# Nanobody mutations at the surface of a Panagrolaimus phosphatase

The target was a protein-tyrosine-phosphatase from Panagrolaimus, possibly a single domain of it. The binding site lay mostly on loops, where hydrophobic and charged side chains mingled.

Target sequence: MKIVLVRFTVSKMATEKKFRCRKCRTDLFYDIHVQKHLRRNDESNELCAFNFLVAPLKWMSLDEYQGKISCPKCNEKLGQYIWGGRQCMGEVGLRCGRHIAPWIHIQKAKTDESSLSGVEVHAQLPPSMTVIPAAEAPMN

Starting nanobody sequence: QVQLQESGGGLVQAGGSLRLSCAASGNIEYIYFMGWYRQAPGKEREFVAAITDEGVPAYADSVKGRFTISRDNAKNTVYLQMNSLKPEDTAVYYCASMEVNYWGQGTQVTVSS

Predicted structure:
Amino acid sequence: MKIVLVRFTVSKMATEKKFRCRKCRTDLFYDIHVQKHLRRNDESNELCAFNFLVAPLKWMSLDEYQGKISCPKCNEKLGQYIWGGRQCMGEVGLRCGRHIAPWIHIQKAKTDESSLSGVEVHAQLPPSMTVIPAAEAPMN
Amino acid sequence: QVQLQESGGGLVQAGGSLRLSCAASGNIEYIYFMGWYRQAPGKEREFVAAITDEGVPAYADSVKGRFTISRDNAKNTVYLQMNSLKPEDTAVYYCASMEVNYWGQGTQVTVSS
Repeated sequence: MKIVLVRFTVSKMATEKKFRCRKCRTDLFYDIHVQKHLRRNDESNELCAFNFLVAPLKWMSLDEYQGKISCPKCNEKLGQYIWGGRQCMGEVGLRCGRHIAPWIHIQKAKTDESSLSGVEVHAQLPPSMTVIPAAEAPMN
Repeated sequence: QVQLQESGGGLVQAGGSLRLSCAASGNIEYIYFMGWYRQAPGKEREFVAAITDEGVPAYADSVKGRFTISRDNAKNTVYLQMNSLKPEDTAVYYCASMEVNYWGQGTQVTVSS
């Protein structure tokens, strides 16, 4: 039997931006929730520009293998999720191909970005949006 | 910091059962979804099951009806009851928080025919 120890420190992270539902302006996620990954082409070592892949958050209803992600306030469709993941298609004209699991995608066109004020930067995040900082993604 | 500790893997004949456990400790108030992924040799990691802090499960189609995920919040432990095991269930099983960016050592499950 192998024992797997996953260690990371939960800390107050600096955040500079938040994203709101474009339709009803409710807060959806912060910049710290955006997941980054390297493109599958290791020779470049470049971050993939595809957005927004987001950590799963408590307000999301993720009780099926896959489905849509709806705004918790106005029910507008924001994107889709797949627990098993999928290969990232990358941006137009620049392939990625990295398998990302889970796949939690919120469309840029469904969000509005705003910079946080000094007061907001020091405030604790609401419990529904608190996540542990992402670890390195699996390299598969 | 959060620590995840898996147990319960082993060798079993087809049709048999195993129960995997994953105990979480540390700053666990930020872990809303916990679950299991598995990886067989030469294959990509595959989702198995996840459960919310409120006890709502999600399953891959390949295990639905045979596997049951459950959570004991008092013990901060997630269980995977695996029944009617098949040789294709043979894999290393990983417990993960739902960031799934951590890829630990896992526990081997081997189902012989």

All structures and binding outcomes described here were computed, and none was measured in an assay. Residues are numbered sequentially along each chain, rather than by an antibody scheme. Every mutation was made in the nanobody, on the best design so far, called the template.

## Phe33Arg, Thr52Asn and Ala58Val

In CDR1, Phe33 lay against target Pro56, Leu62 and Trp83. In CDR2, Thr52 had no stable contact, while Ala58 met target Asp63 and Trp83. Predicted affinity increased, and this variant became the template.

In a shifted pose, Arg33 hydrogen-bonded to the target backbone at Pro56, Leu57 and Met60 while still touching Leu62 and Trp83. Val58 added target Glu64 to its contacts, and Asn52 grazed target Asp63. Arginine suits exposed backbone carbonyls, although no single mutation could be credited.

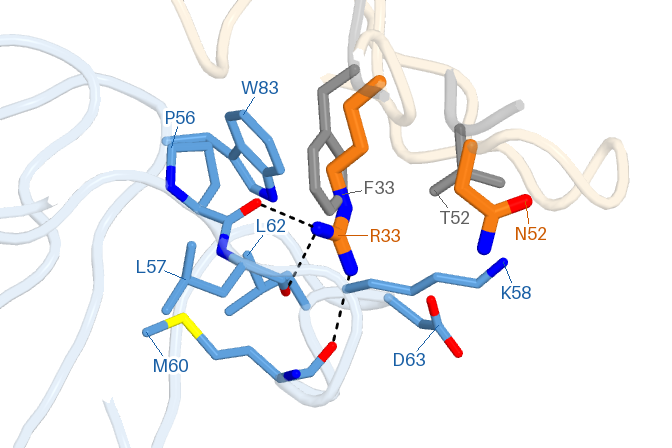
Phe33Arg and Thr52Asn near target Pro56, Leu57, Met60 and Asp63, with old side chains gray, new ones orange and target residues blue. Each close-up shows one of several predicted models, with close polar atoms joined by dashes; the text goes by what most predictions agree on, which may be fewer bonds.

## Tyr30Arg and Asp53Arg

Tyr30 in CDR1 had no lasting contact in the template, whereas Asp53 in CDR2 formed a salt bridge with target Lys58. Predicted affinity was essentially unchanged, and the template stood.

Arg30 brushed target Pro126, and Arg53 placed a positive charge near target Lys58. The pose moved, and the salt bridge appeared dispensable.

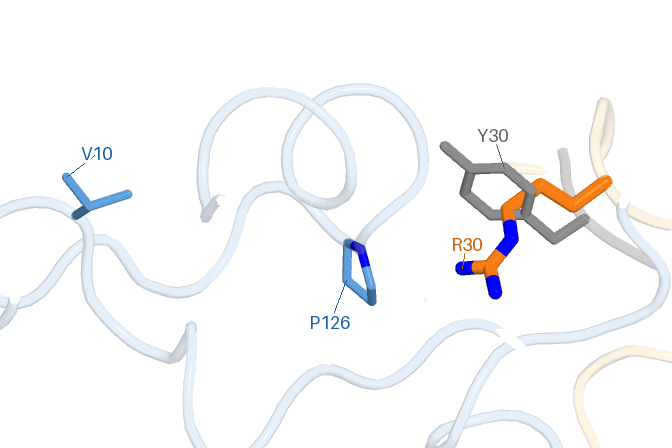
Tyr30Arg with target Val10 and Pro126.

## Asn27Asp, Tyr32Ile and Asp53Asn

Asn27 in CDR1 made no regular contact, but its neighbor Tyr32 rested on target Lys58, the partner of Asp53. Predicted affinity decreased sharply, so the template was kept.

No reliable pose emerged. Since position 53 had tolerated charge reversal, suspicion fell more on the CDR1 mutations, particularly the loss of the ring against the lysine.

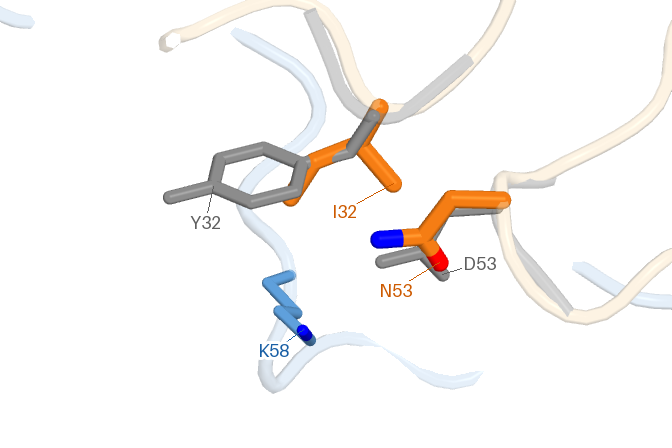
Tyr32Ile and Asp53Asn, laid onto the template's pose, beside target Lys58.

## Arg33Val, Val58Ala and Val100Ile

Arg33 bonded to the target backbone, Val58 touched target Asp63, Glu64 and Trp83, and Val100 in CDR3 had no consistent partner. Predicted affinity held level, leaving the template in place.

Val33 retained only target Pro56 and Trp83, and Ala58 lost target Glu64. In the altered pose, however, Ile100 reached target Pro133 and the nanobody's Met98 engaged target Gln35 and Pro102, perhaps offsetting the missing hydrogen bonds.

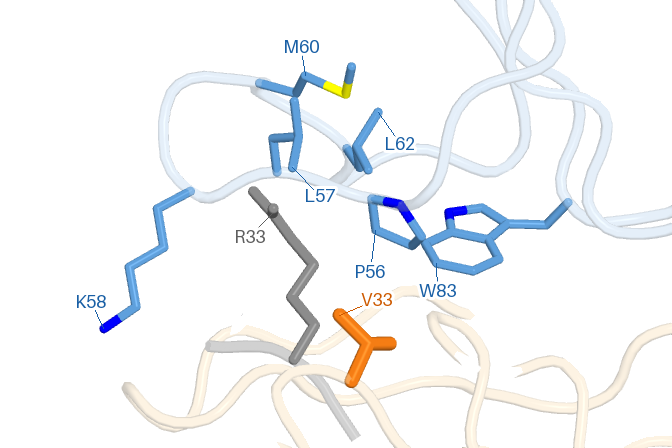
Arg33Val with target Pro56, Leu57, Met60 and Trp83.

## Tyr32Thr and Arg33Lys

These adjacent CDR1 residues held the same target loop, Tyr32 at Lys58 and Arg33 along the backbone. A large decrease in predicted affinity followed, and the variant was dropped.

The complex could not be modelled with confidence. Threonine offers less packing surface than tyrosine, and lysine lacks arginine's broad array of hydrogen-bond donors; either could have mattered.

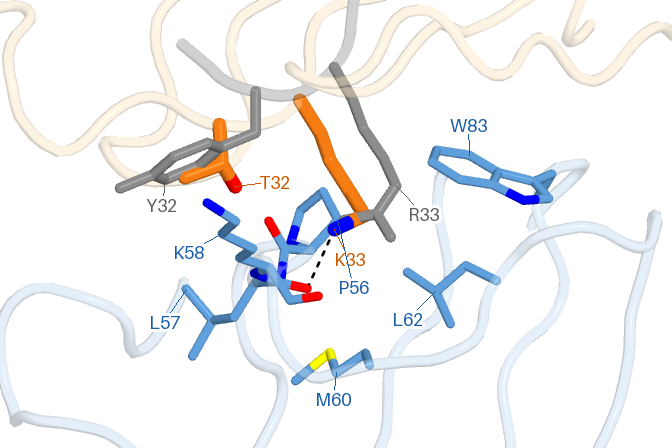
Tyr32Thr and Arg33Lys with target Pro56, Leu57, Lys58 and Met60.

## Val58Met, Glu99Phe and Tyr102His

Val58 sat against target Asp63, Glu64 and Trp83. In CDR3, Glu99 grazed target Gln35, Ala55 and Pro56, and Tyr102 had no stable contact. Predicted affinity decreased steeply, and the template remained.

No dependable pose was found. Bulk at position 58 or 99 may have crowded the interface.

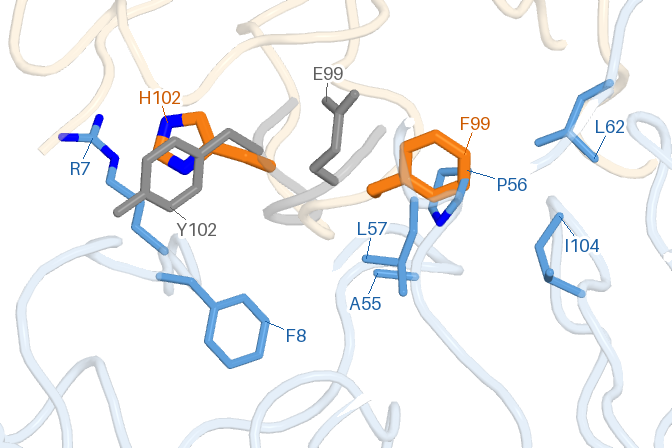
Glu99Phe and Tyr102His, laid onto the template's pose, with target Arg7, Phe8, Ala55 and Pro56.

## Tyr32Gln, Asn101Thr and Tyr102Trp

Tyr32 leaned on target Lys58 and Asn101 in CDR3 on target Ala134, while Tyr102 was unengaged. Predicted affinity decreased, and none of the mutations was retained.

With the pose displaced, Gln32 still touched target Lys58 and hydrogen-bonded to its backbone. Thr101 only skimmed target Gln35, and Trp102 found no partner. The new bond apparently could not make up for losing the ring, the Ala134 contact, or both.

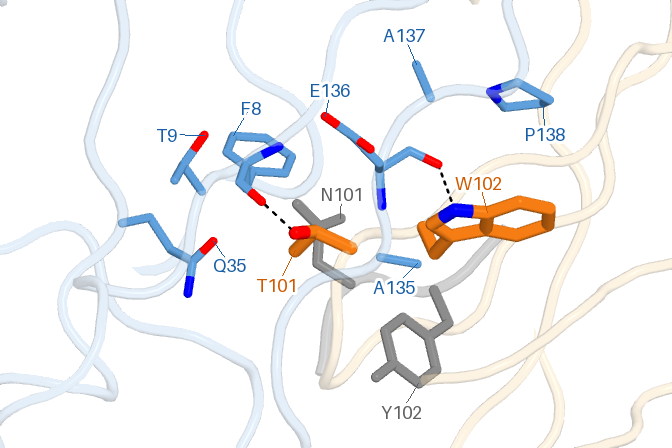
Asn101Thr and Tyr102Trp with target Phe8, Gln35 and Ala135.

## Arg33Tyr, Val58Pro and Glu99Ser

Arg33 and Val58 both touched target Trp83, and Glu99 lightly met target Gln35, Ala55 and Pro56. Predicted affinity showed little change, so the template stayed.

Tyr33 packed against target Pro56, Leu62 and Trp83, Pro58 met target Glu64 and Trp83, and Ser99 kept the same faint contacts. The pose shifted and the nanobody's Asp53 lost its salt bridge. Aromatic packing may have substituted for arginine's hydrogen bonds.

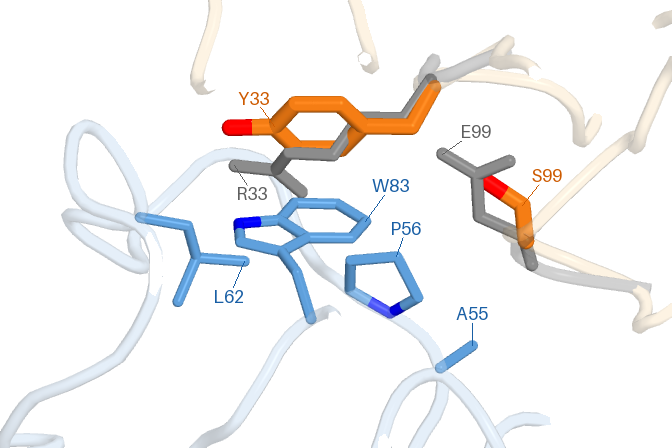
Arg33Tyr and Glu99Ser, with the old binder laid onto the new pose, near target Ala55, Pro56, Leu62 and Trp83.

## Tyr32Phe and Tyr59Arg

Tyr32 lay on target Lys58, and Tyr59 in CDR2 just reached target Tyr65. Predicted affinity stayed about the same, and the template was unaltered.

Phe32 preserved the lysine contact in a shifted pose, while Arg59 had no steady partner. The hydroxyl at position 32 therefore seemed unnecessary.

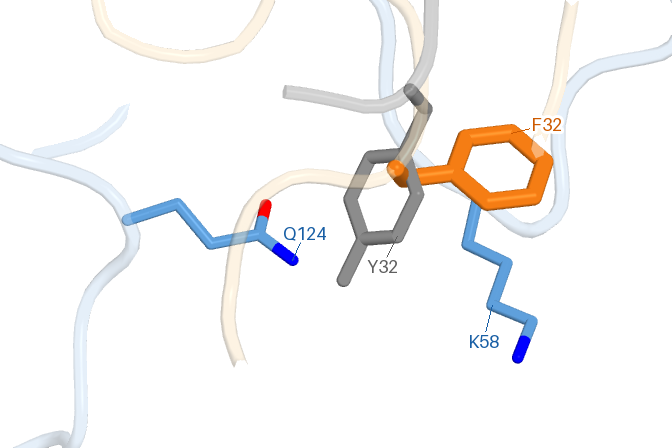
Tyr32Phe with target Lys58 and Gln124.

## Tyr30Leu and Tyr102Phe

Neither tyrosine touched the target consistently. The mutations left predicted affinity much as it was and were not adopted.

Leu30 met target Thr130 and Ile132, Phe102 met target Ile132 and Ala135, and the nanobody's Glu44 formed a salt bridge with target Arg40. These peripheral contacts apparently added little.

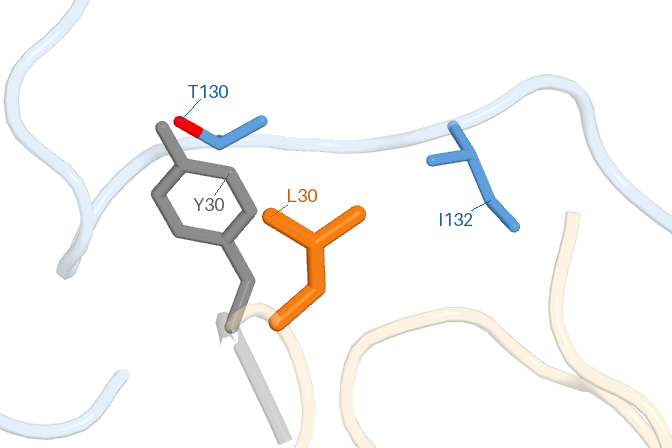
Tyr30Leu, with the old binder laid onto the new pose, beside target Thr130 and Ile132.

## Val56Phe and Tyr102Leu

Val56 in CDR2 rested against target Asp63, while Tyr102 lacked a partner. There was no appreciable change in predicted affinity, and the template was retained.

Phe56 lost the aspartate contact, and Leu102 grazed target Ala135. The repositioned nanobody gained contacts with target Pro127, Val131 and Ile132, possibly compensating.

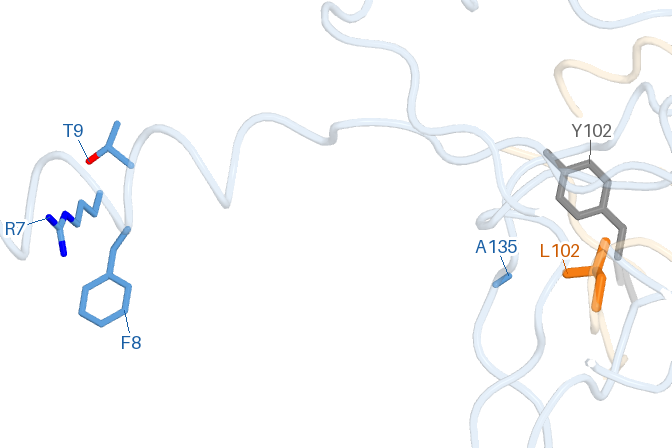
Tyr102Leu with target Arg7, Phe8, Thr9 and Ala135.

## Tyr30Pro and Arg33Lys

Tyr30 had no regular partner, whereas Arg33 bonded to the target backbone at Pro56, Leu57 and Met60. Predicted affinity decreased greatly, and the template stood.

The model gave no trustworthy pose. Lys33 had now featured in two large losses, perhaps because it buried a charge without matching arginine's bonds, though proline could also have distorted CDR1.

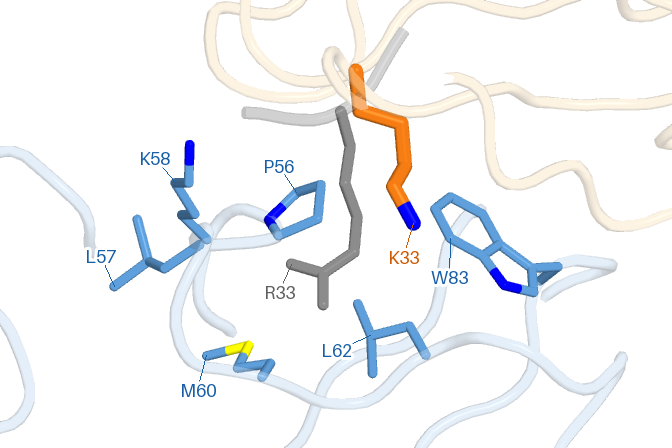
Arg33Lys with target Pro56, Leu57, Met60 and Leu62.

## Tyr30Phe and Tyr32Thr

Of these CDR1 tyrosines, only Tyr32 steadily touched the target, at Lys58. The variant showed a large decrease in predicted affinity and was discarded.

The pose changed, but Thr32 still met the lysine and Phe30 remained unengaged, so the contacts alone did not explain the loss. Because position 30 had accepted arginine and leucine, removing the ring at 32 was the likelier cause.

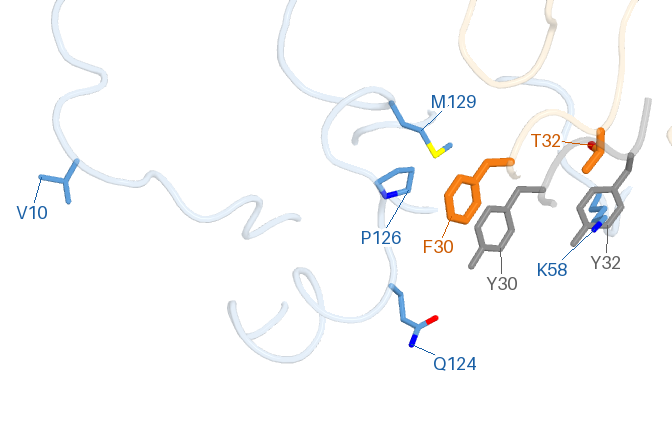
Tyr30Phe and Tyr32Thr with target Val10, Lys58 and Pro126.

## Met98Leu and Val100Thr

In CDR3, Met98 lay against target Pro56 and Trp83, while Val100 had no lasting contact. Predicted affinity increased, and both mutations entered the template.

Leu98 kept the same partners in an adjusted pose, and Thr100 brushed target Pro126 and Ser128. The less flexible leucine may have suited the hydrophobic patch, or threonine its exposed position; their effects were not separated.

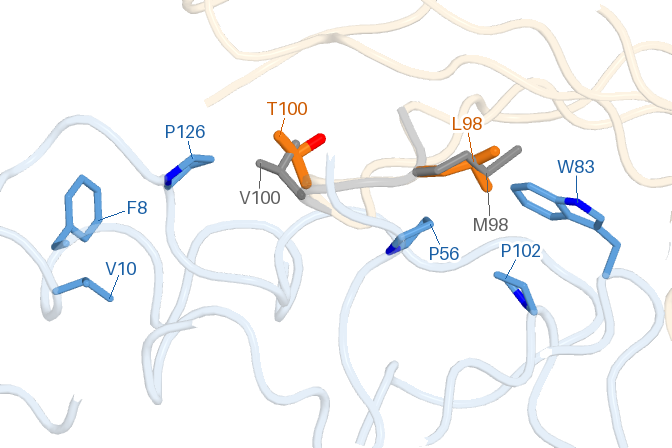
Met98Leu and Val100Thr with target Pro56, Trp83, Pro102 and Pro126.

## Tyr30Asp and Arg33Phe

Tyr30 still lacked a partner, and Arg33 held the target backbone while touching target Leu62 and Trp83. Predicted affinity was comparable to that of the new template, which was kept.

Asp30 made no stable contact, and Phe33 covered target Pro56, Leu57, Leu62 and Trp83. The nanobody's Phe47 gained target Gly84, while its Asp53 lost the salt bridge. Hydrophobic packing again seemed a workable alternative at position 33.

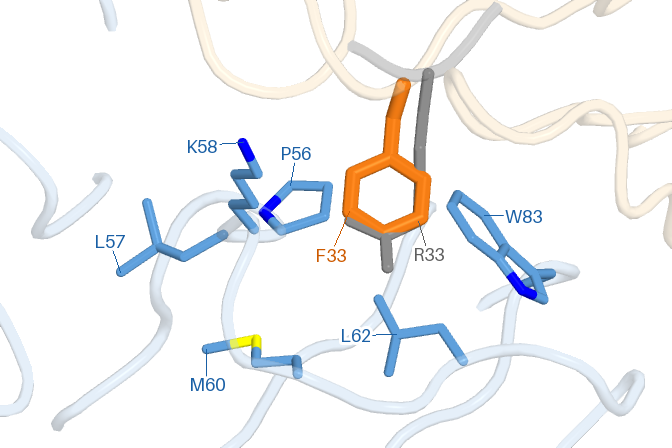
Arg33Phe with target Pro56, Leu57, Leu62 and Trp83.

## Ile28Thr and Glu99Asn

Ile28 in CDR1 had no consistent contact, and Glu99 skimmed the target from Ala55 to Lys58. An increase in predicted affinity made this variant the template.

Thr28 remained unengaged, while Asn99 settled against target Pro56. As the pose shifted, the nanobody's Arg33 exchanged packing on target Trp83 for Pro56, and its Arg45 hydrogen-bonded to the backbone of target Ala101. A shorter, neutral residue may have fitted better at 99, although Thr28 could also have contributed.

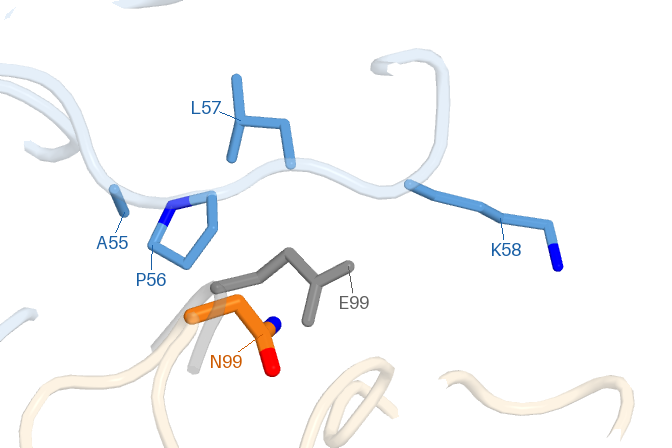
Glu99Asn with target Ala55, Pro56, Leu57 and Lys58.

## The resulting design

The best design carried Ile28Thr, Phe33Arg, Thr52Asn, Ala58Val, Met98Leu, Glu99Asn and Val100Thr. Its predicted affinity was far above that of the starting nanobody, and its interface was modelled confidently.

Final sequence: QVQLQESGGGLVQAGGSLRLSCAASGNTEYIYRMGWYRQAPGKEREFVAAINDEGVPVYADSVKGRFTISRDNAKNTVYLQMNSLKPEDTAVYYCASLNTNYWGQGTQVTVSS

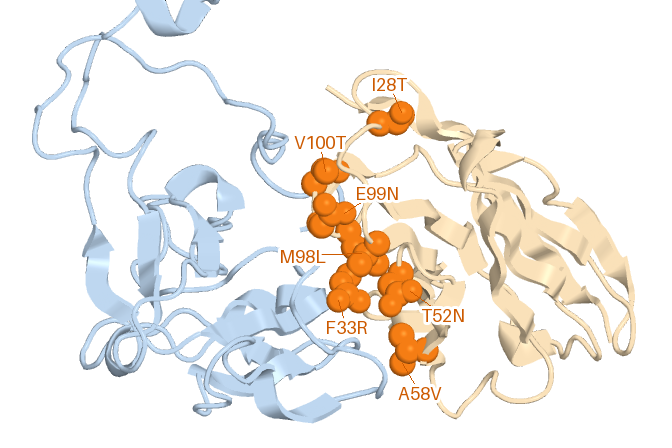
The final complex, with the target pale blue, the nanobody pale orange and side chains differing from the start as orange spheres.

## What the predictions favored

The predictions favored hydrophobic cover for target Trp83, supplied by nanobody Phe47, Ala50, Val58 and Leu98, with Tyr37 hydrogen-bonding to its backbone. Framework residues Glu44, Arg45 and Trp103 extended the interface to target His99, Ala101, Pro138 and Met139, though these framework positions were never varied.

Along the target loop from Pro56 to Leu62, the predictions favored an aromatic ring at nanobody position 32, against target Lys58. Position 33 accepted arginine for backbone bonding, or phenylalanine, tyrosine or valine for packing. Compact residues suited position 58, and asparagine at 99 accompanied a gain. The Asp53 salt bridge appeared optional, and extra contacts from positions 30 and 102 brought no evident benefit.

The predictions argued against nonaromatic residues at 32, lysine at 33 and, less certainly, bulky residues at 58 or 99. Because the mutations were always combined, each of these preferences remained an inference.